# Reshaping a minibinder against an RHS repeat protein

The surface we will look at belongs to an RHS repeat domain-containing protein from Escherichia coli. It consisted mostly of beta strands, with aromatic and aliphatic side chains lying among polar and charged ones. A 63-residue minibinder covered it with its first and third helices.

The target: HTDSGEQYRLAWNLAARRLCVTDGLGRTRYHQWDAQNQVTAYRDEAGQVMTFRWSDEERLLLGITDAQGGRWRYVYDRQGHITETHDPMGRVSQTQWHPVWHEPETEVDAGGNSWRCEYDERGNLLAV

The starting binder: RRRMLASILTLFRVAYRQGRIDEETLRKAKRALEEAEDLSDEEYYMVLDRALRYIVENIEAFR

Structure prediction before any mutation:
């Protein structure tokens, strides 16, 4: 990968917690951040905005809203692992986590198809 | 500013768990974001921008 010949200017607005990136053609992108320094919004050069919602204390991604209003939502267990994903169409996939290795053990997709991961005593994946 | 890197890396981990990126892509992103801590402030923010742009485009592609 290369972006040779491309120039960028960075402008940080500390009061607004916004980073503005301007390319060599004068087009801008914005990164919006919260007081906890988590990214909350991204605005591309066409003005399309994606937003990110975070938990207050655990720094977990709770949701994403795209420029078309589609929403992703994430449900977590007590260890901070995702147990459910809800897509913009309302489809739900589920994950059960191995209690020792903290890796996926059982997954069920939105269509109800399931599979199981097995691990050895060292935590290496044996089968899917 | 480790917290900013962490939030972007979390976006990559979520994409990985959803099957939108592979393990190698996640490892490359983690390495690049961790190595950015040693860069100048300007270079650091450009790494954040590149990573964030990538993951936003990934999410939009798999809507």
């Amino acid at each position: 990968h290369t972006d040779s010949g491309e120039q960028y200017r960075l402008a940080w607005n500390l009061a607004a917690r916004r980073l503005c990136v301007t390319d060599g053609l004068g087009r801008t992108r914005y990164h919006q951040w919260d007081a906890q320094n988590q990214v909350t919004a991204y605005r591309d050069e066409a003005g399309q905005v994606m937003t990110f919602r975070w938990s207050d204390e655990e720094r977990l991604l709770l949701g994403i809203t795209d420029a078309q209003g589609g929403r992703w939502r994430y449900v977590y267990d007590r260890q901070g692992h995702i147990t459910e994903t809800h897509d913009p169409m309302g489809r739900v996939s589920q994950t059960q986590w191995h209690p020792v290795w903290h890796e996926p053990e059982t997954e069920v997709d939105a269509g109800g198809n399931s599979w199981r991961c097995e691990y050895d005593e060292r935590g290496n994946l044996l089968a899917v | 500013r480790r917290r900013m890197l962490a939030s972007i890396l979390t976006l990559f981990r979520v994409a990985y768990r959803q099957g939108r990126i592979d393990e190698e892509t996640l490892r490359k992103a983690k390495r690049a974001l961790e190595e950015a801590e040693d860069l100048s402030d300007e270079e650091y923010y450009m790494v954040l921008d590149r990573a964030l742009r990538y993951i936003v485009e990934n999410i939009e592609a798999f809507r």

Every structure and binding outcome here was predicted by computer, and none was measured. At each step, a script mutated the best design so far, which I will call the template.

## Step 1: M4L

With M4L, predicted affinity rose, and this became the template. In the binder's first helix, Met4 had touched the target's Trp12, Trp33 and Asn37. Leucine traded Trp12 for Val39 and gained a backbone hydrogen bond to Asn37. Its shorter, branched side chain may have let the helix settle closer.

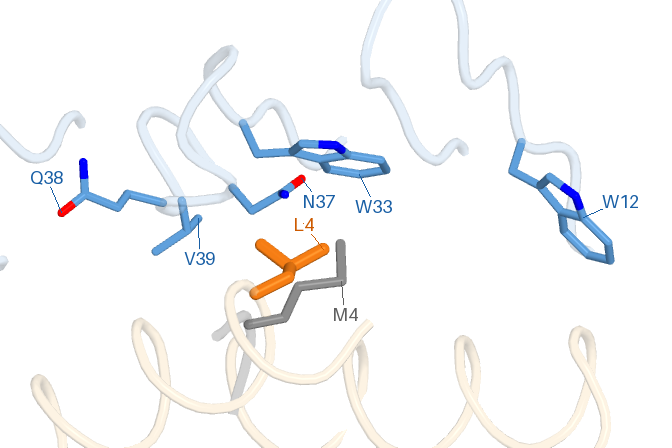
M4L, old side chain gray and new orange, with the target's Trp12, Trp33, Asn37 and Val39 in blue. In every panel, a dashed line is a polar contact in that particular model; the text follows the consensus of the predictions, so the two can differ.

## Step 2: V56H

V56H lowered predicted affinity and was dropped. On the third helix, histidine kept valine's contacts with the target's Tyr42 and Met50 and reached Asp44, without hydrogen bonding to it. Covering a polar ring without giving it a partner may have been costly.

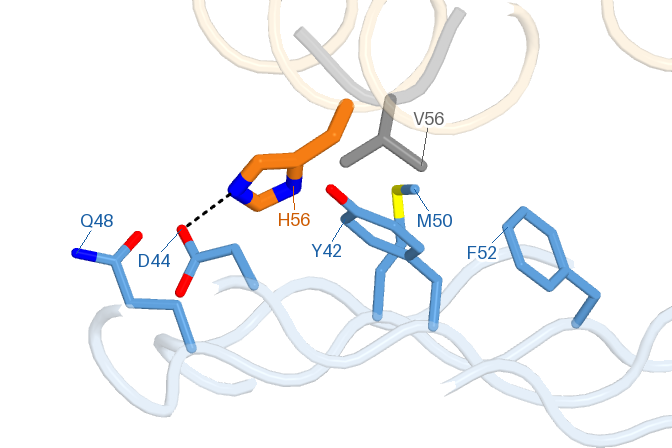
V56H beside the target's Tyr42, Asp44 and Met50.

## Step 3: A61P

Predicted affinity fell with A61P, so the template stayed. Unlike alanine, proline rested against the target's Trp72, but other contacts disappeared, including that of binder Ile59 with target Met50. Proline cannot donate a backbone hydrogen bond and may have distorted the end of the third helix.

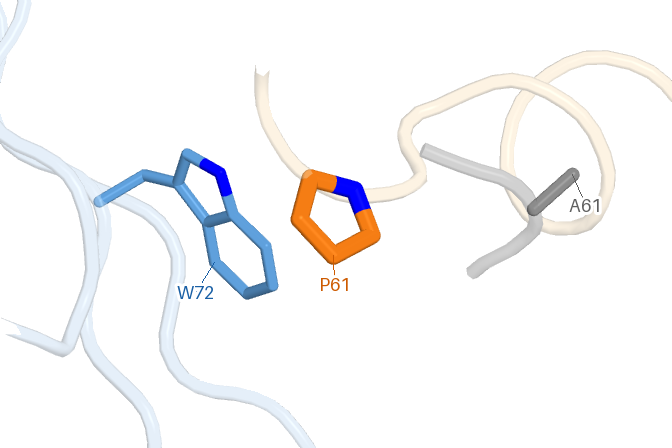
A61P near the target's Trp72, with the old binder laid onto the new pose.

## Step 4: T10I/L48A/I55Y

T10I/L48A/I55Y raised predicted affinity, and all three mutations were carried forward. Binder Ile10 kept threonine's contact with target Trp54 and added Arg59, while binder Ala48 largely withdrew from target His31. At binder position 55, previously without a steady partner, tyrosine reached target Phe52. The added nonpolar contact plausibly helped, though no mutation was tested alone.

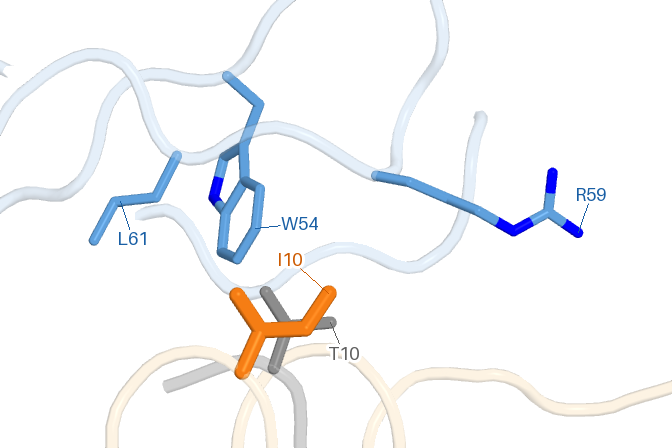
T10I beside the target's Trp54, Arg59 and Leu61.

## Step 5: R20L/Y45I/D49W

After R20L/Y45I/D49W, predicted affinity fell sharply, and the template stood. The variant could not be placed reliably, so only the old contacts offered clues. Binder Arg20 had touched target Trp72, and binder Tyr45 had lain against target Trp12, Leu19 and Trp33. Binder Asp49 had formed a salt bridge with target Arg29 and a hydrogen bond with His31, a pairing tryptophan could not reproduce.

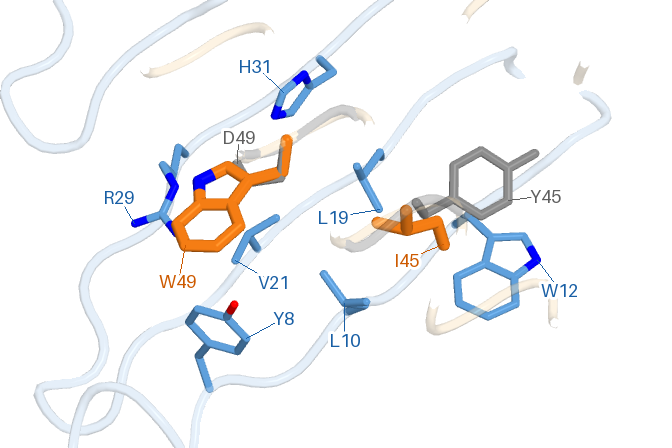
D49W and Y45I laid onto the earlier pose, near the target's Trp12, Leu19, Arg29 and His31.

## Step 6: R1N/R20M/V56L/R63D

R1N/R20M/V56L/R63D left predicted affinity about level and was not kept. The binder's Asn1, Met20 and Leu56 retained their predecessors' partners, with leucine still against target Tyr42 and Met50. Binder Asp63 sat near the like-charged target Asp66, with no evident net cost.

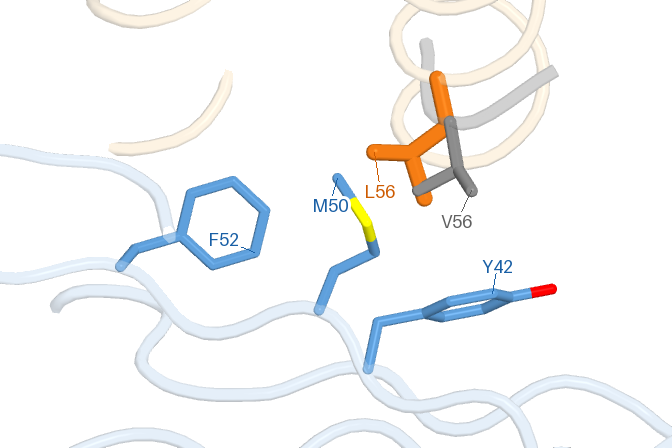
V56L beside the target's Tyr42, Met50 and Phe52.

## Step 7: S7V

S7V alone sent predicted affinity steeply down and was discarded. No dependable binding arrangement emerged. Binder Ser7 had nestled against the target's Gln38 and Trp54 and hydrogen bonded to the backbone of Val39. Valine removed the hydroxyl and added a branch, probably where there was little room.

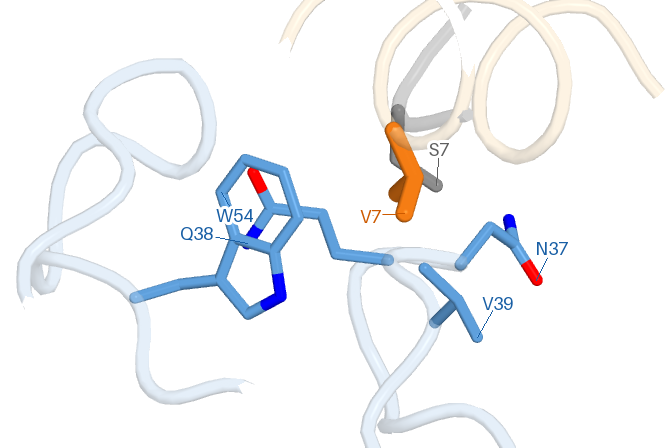
S7V laid onto the earlier pose, near the target's Gln38, Val39 and Trp54.

## Step 8: R17A

With R17A, predicted affinity hardly moved, and the template kept arginine. Alanine gave up the contact with target Trp97, which suggested that this contact contributed little.

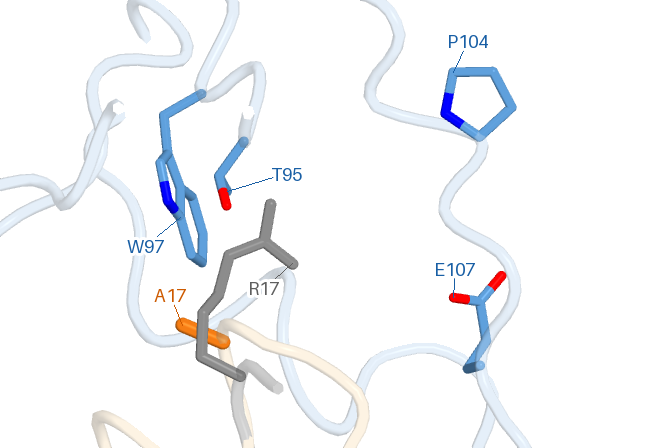
R17A near the target's Thr95, Trp97 and Pro104.

## Step 9: V14L/Q18T/V56H/I59W

V14L/Q18T/V56H/I59W brought a rise in predicted affinity and became the template. The binder shifted on the surface. Its Ile59 had lacked a steady partner, whereas Trp59 spread across the target's Met50, Ile64 and Trp72 and hydrogen bonded to Asp66. A broad ring with a hydrogen bond donor suited this greasy patch with its acidic edge.

Binder His56 now hydrogen bonded to target Asp44, perhaps explaining why a mutation unfavorable in step 2 was accommodated here. Binder Leu14 kept target Tyr74 and Ile82 but left Leu61, and binder Thr18 exchanged glutamine's hydrogen bond to Tyr74 for contact with Ile82. The credit belonged to the set as a whole.

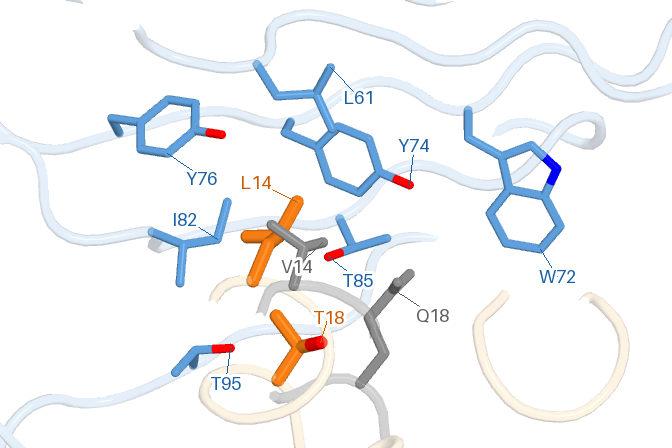
V14L and Q18T near the target's Leu61, Tyr74 and Ile82.

## Step 10: D41N/Y45H/A48Y/Y55K

D41N/Y45H/A48Y/Y55K caused a large fall in predicted affinity and was set aside. Its position on the target was uncertain. Binder Tyr45 and Tyr55 had covered hydrophobic patches, the latter now at target Met50 and Ile64, and their more polar replacements may have suited these poorly. Added bulk at binder position 48, beside target His31, could also have interfered.

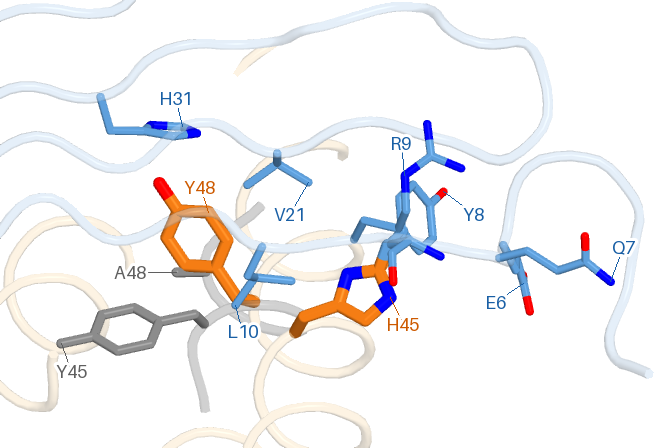
Y45H and A48Y with the target's Tyr8, Leu10, Val21 and His31.

## Step 11: I10F/L14G/T18L/R63M

Under I10F/L14G/T18L/R63M, predicted affinity fell far below that of the template, which stayed. Binder Phe10 gained target Leu61, but binder Gly14 and Leu18 lost their hold on the target's Tyr74 and Ile82 patch. Binder Met63 left target Trp72, and binder Trp59 lost its hydrogen bond. Glycine, having no side chain, may have both left a gap and loosened the helix.

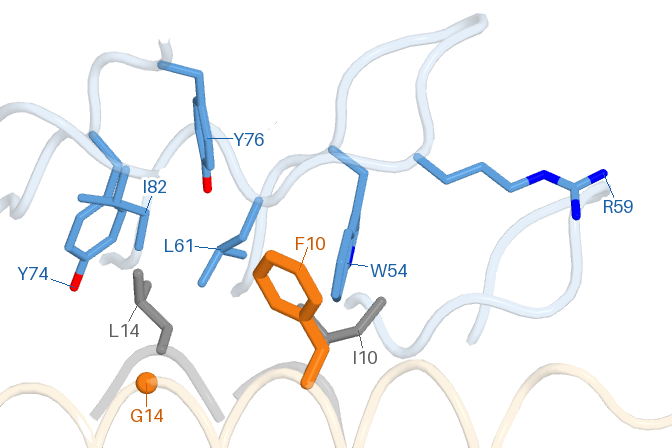
I10F and L14G near the target's Trp54, Leu61, Tyr74 and Ile82.

## Step 12: I10H/Y45F/M46W/L52Y

I10H/Y45F/M46W/L52Y lowered predicted affinity greatly and was rejected. Every mutated position kept its partners, and target Val39 merely exchanged contact with binder Ile8 for binder Tyr52. The contacts did not explain so large a fall.

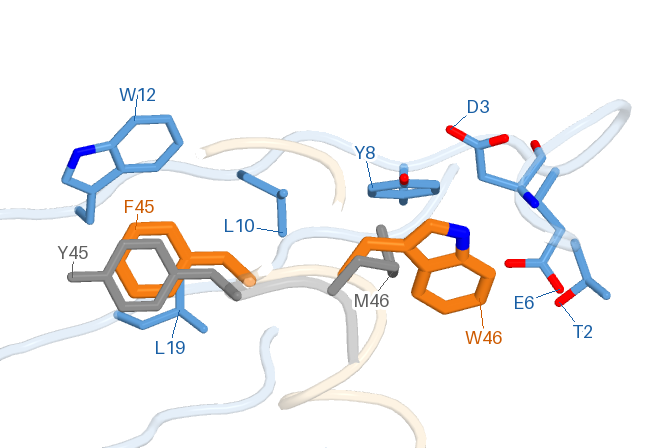
Y45F and M46W near the target's Tyr8, Leu10, Trp12 and Leu19.

## Step 13: L14F/M46L/Y55L/W59I

Next came L14F/M46L/Y55L/W59I, and predicted affinity fell heavily, leaving the template in place. The binder shifted, its Phe14 gaining target Leu61 and its Leu46 losing target Leu10. Binder Leu55 had no steady partner, and binder Ile59 retained only target Met50. These two aliphatic side chains probably lacked the reach of the rings they replaced.

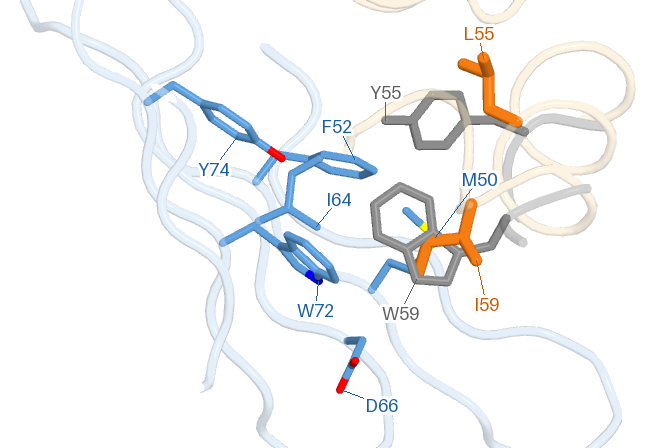
W59I and Y55L near the target's Met50, Ile64, Asp66 and Trp72.

## Step 14: L4Y/L11D/Y45V/R63Y

For L4Y/L11D/Y45V/R63Y, the fall in predicted affinity was steep, and nothing was kept. The modelled complex was unreliable. Binder Leu11 had sat among the target's Phe52, Trp54 and Leu61, an unwelcoming place for a charged aspartate. Crowding at binder position 4 or the lost ring at 45 may also have mattered.

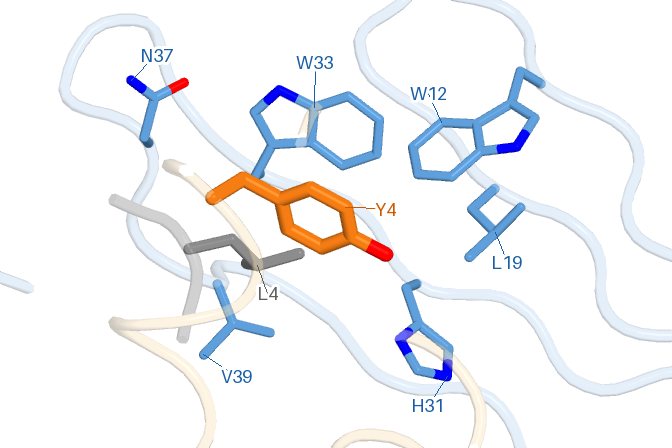
L4Y with the target's Trp33, Asn37 and Val39.

## Step 15: L4W/Y45F/Y55R/R63I

L4W/Y45F/Y55R/R63I drove predicted affinity far down, so the template remained. No convincing placement was found. Tryptophan may have been too large for binder Leu4's place beside target Trp33 and Val39, and arginine brought charge where binder Tyr55 had met nonpolar side chains.

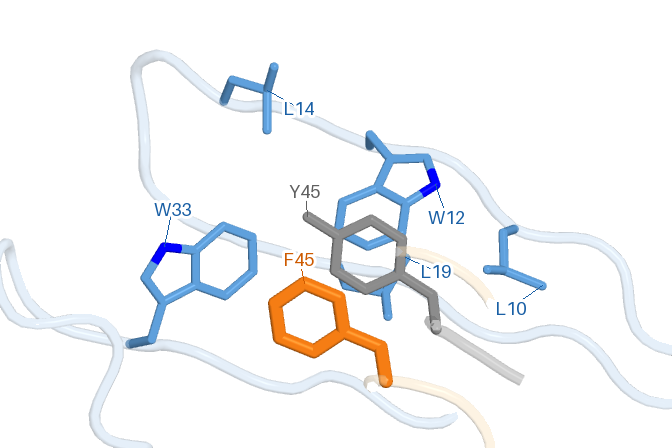
Y45F with the target's Trp12, Leu19 and Trp33.

## Step 16: A48I/Y55F/W59A

With A48I/Y55F/W59A, predicted affinity fell sharply, and the variant was dropped. The binder shifted, though its Ile48 still only grazed target His31 and its Phe55 kept tyrosine's partners and added target Phe52. Binder Ala59 lost nearly all of tryptophan's contacts, including the hydrogen bond. Together with step 13, this pointed to Trp59 as an anchor, without isolating it.

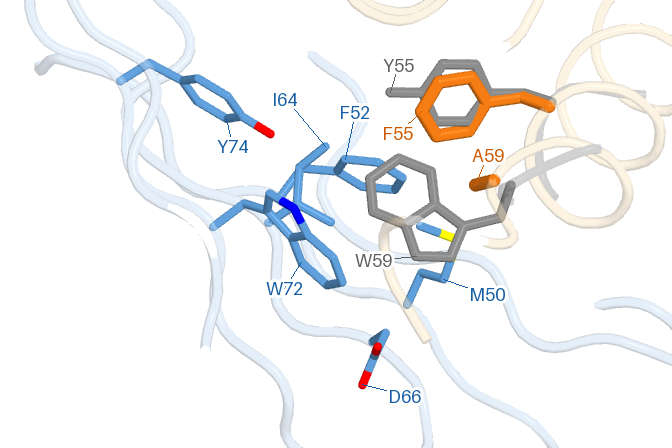
W59A and Y55F near the target's Met50, Phe52, Ile64, Asp66 and Trp72.

## Step 17: R3T/S7L/Y45H

R3T/S7L/Y45H produced a large fall in predicted affinity and was not adopted. The binder had no trustworthy position. Replacing its Arg3 removed a like charge near target Arg59, but its Ser7 hydroxyl and Tyr45 ring went too. Given step 7, losing serine may have been enough.

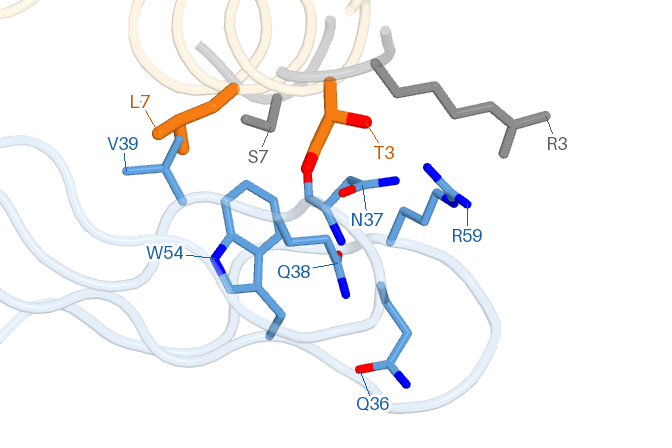
R3T and S7L with the target's Asn37, Val39, Trp54 and Arg59.

## What this target wanted

The best design came from step 9 and carried M4L/T10I/V14L/Q18T/L48A/I55Y/V56H/I59W. Its predicted affinity was far above the starting binder's, and its interface was modelled with confidence.

The final binder: RRRLLASILILFRLAYRTGRIDEETLRKAKRALEEAEDLSDEEYYMVADRALRYYHENWEAFR

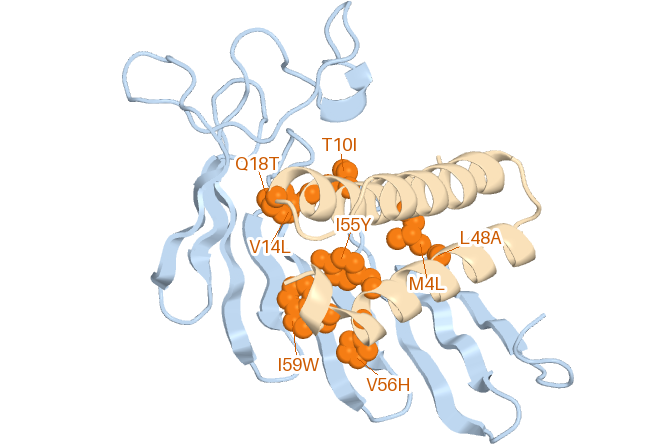
The final complex, target pale blue and binder pale orange, with side chains that differ from the start as orange spheres.

On the binder's first helix, the predictions favored medium-sized hydrophobic side chains at positions 4, 10, 11 and 14, covering the target from Trp33 through Trp54 to Tyr74. Among them, position 7 called for a small serine bonded to the target's backbone.

On the third helix, they favored binder Tyr45 against target Trp12, Leu19 and Trp33, and binder Tyr55 and Trp59 over target Met50 and Ile64. Polar groups did well when paired: binder Asp49 with target Arg29 and His31, binder His56 with target Asp44, and binder Trp59 with target Asp66.

The clearest thing to avoid was a larger, nonpolar replacement for binder Ser7. Less directly, since those mutations came in groups, the predictions argued against bulky rings at binder position 4, charge at 11 or 55, glycine at 14, losing aspartate at 49, and smaller side chains at 45 or 59.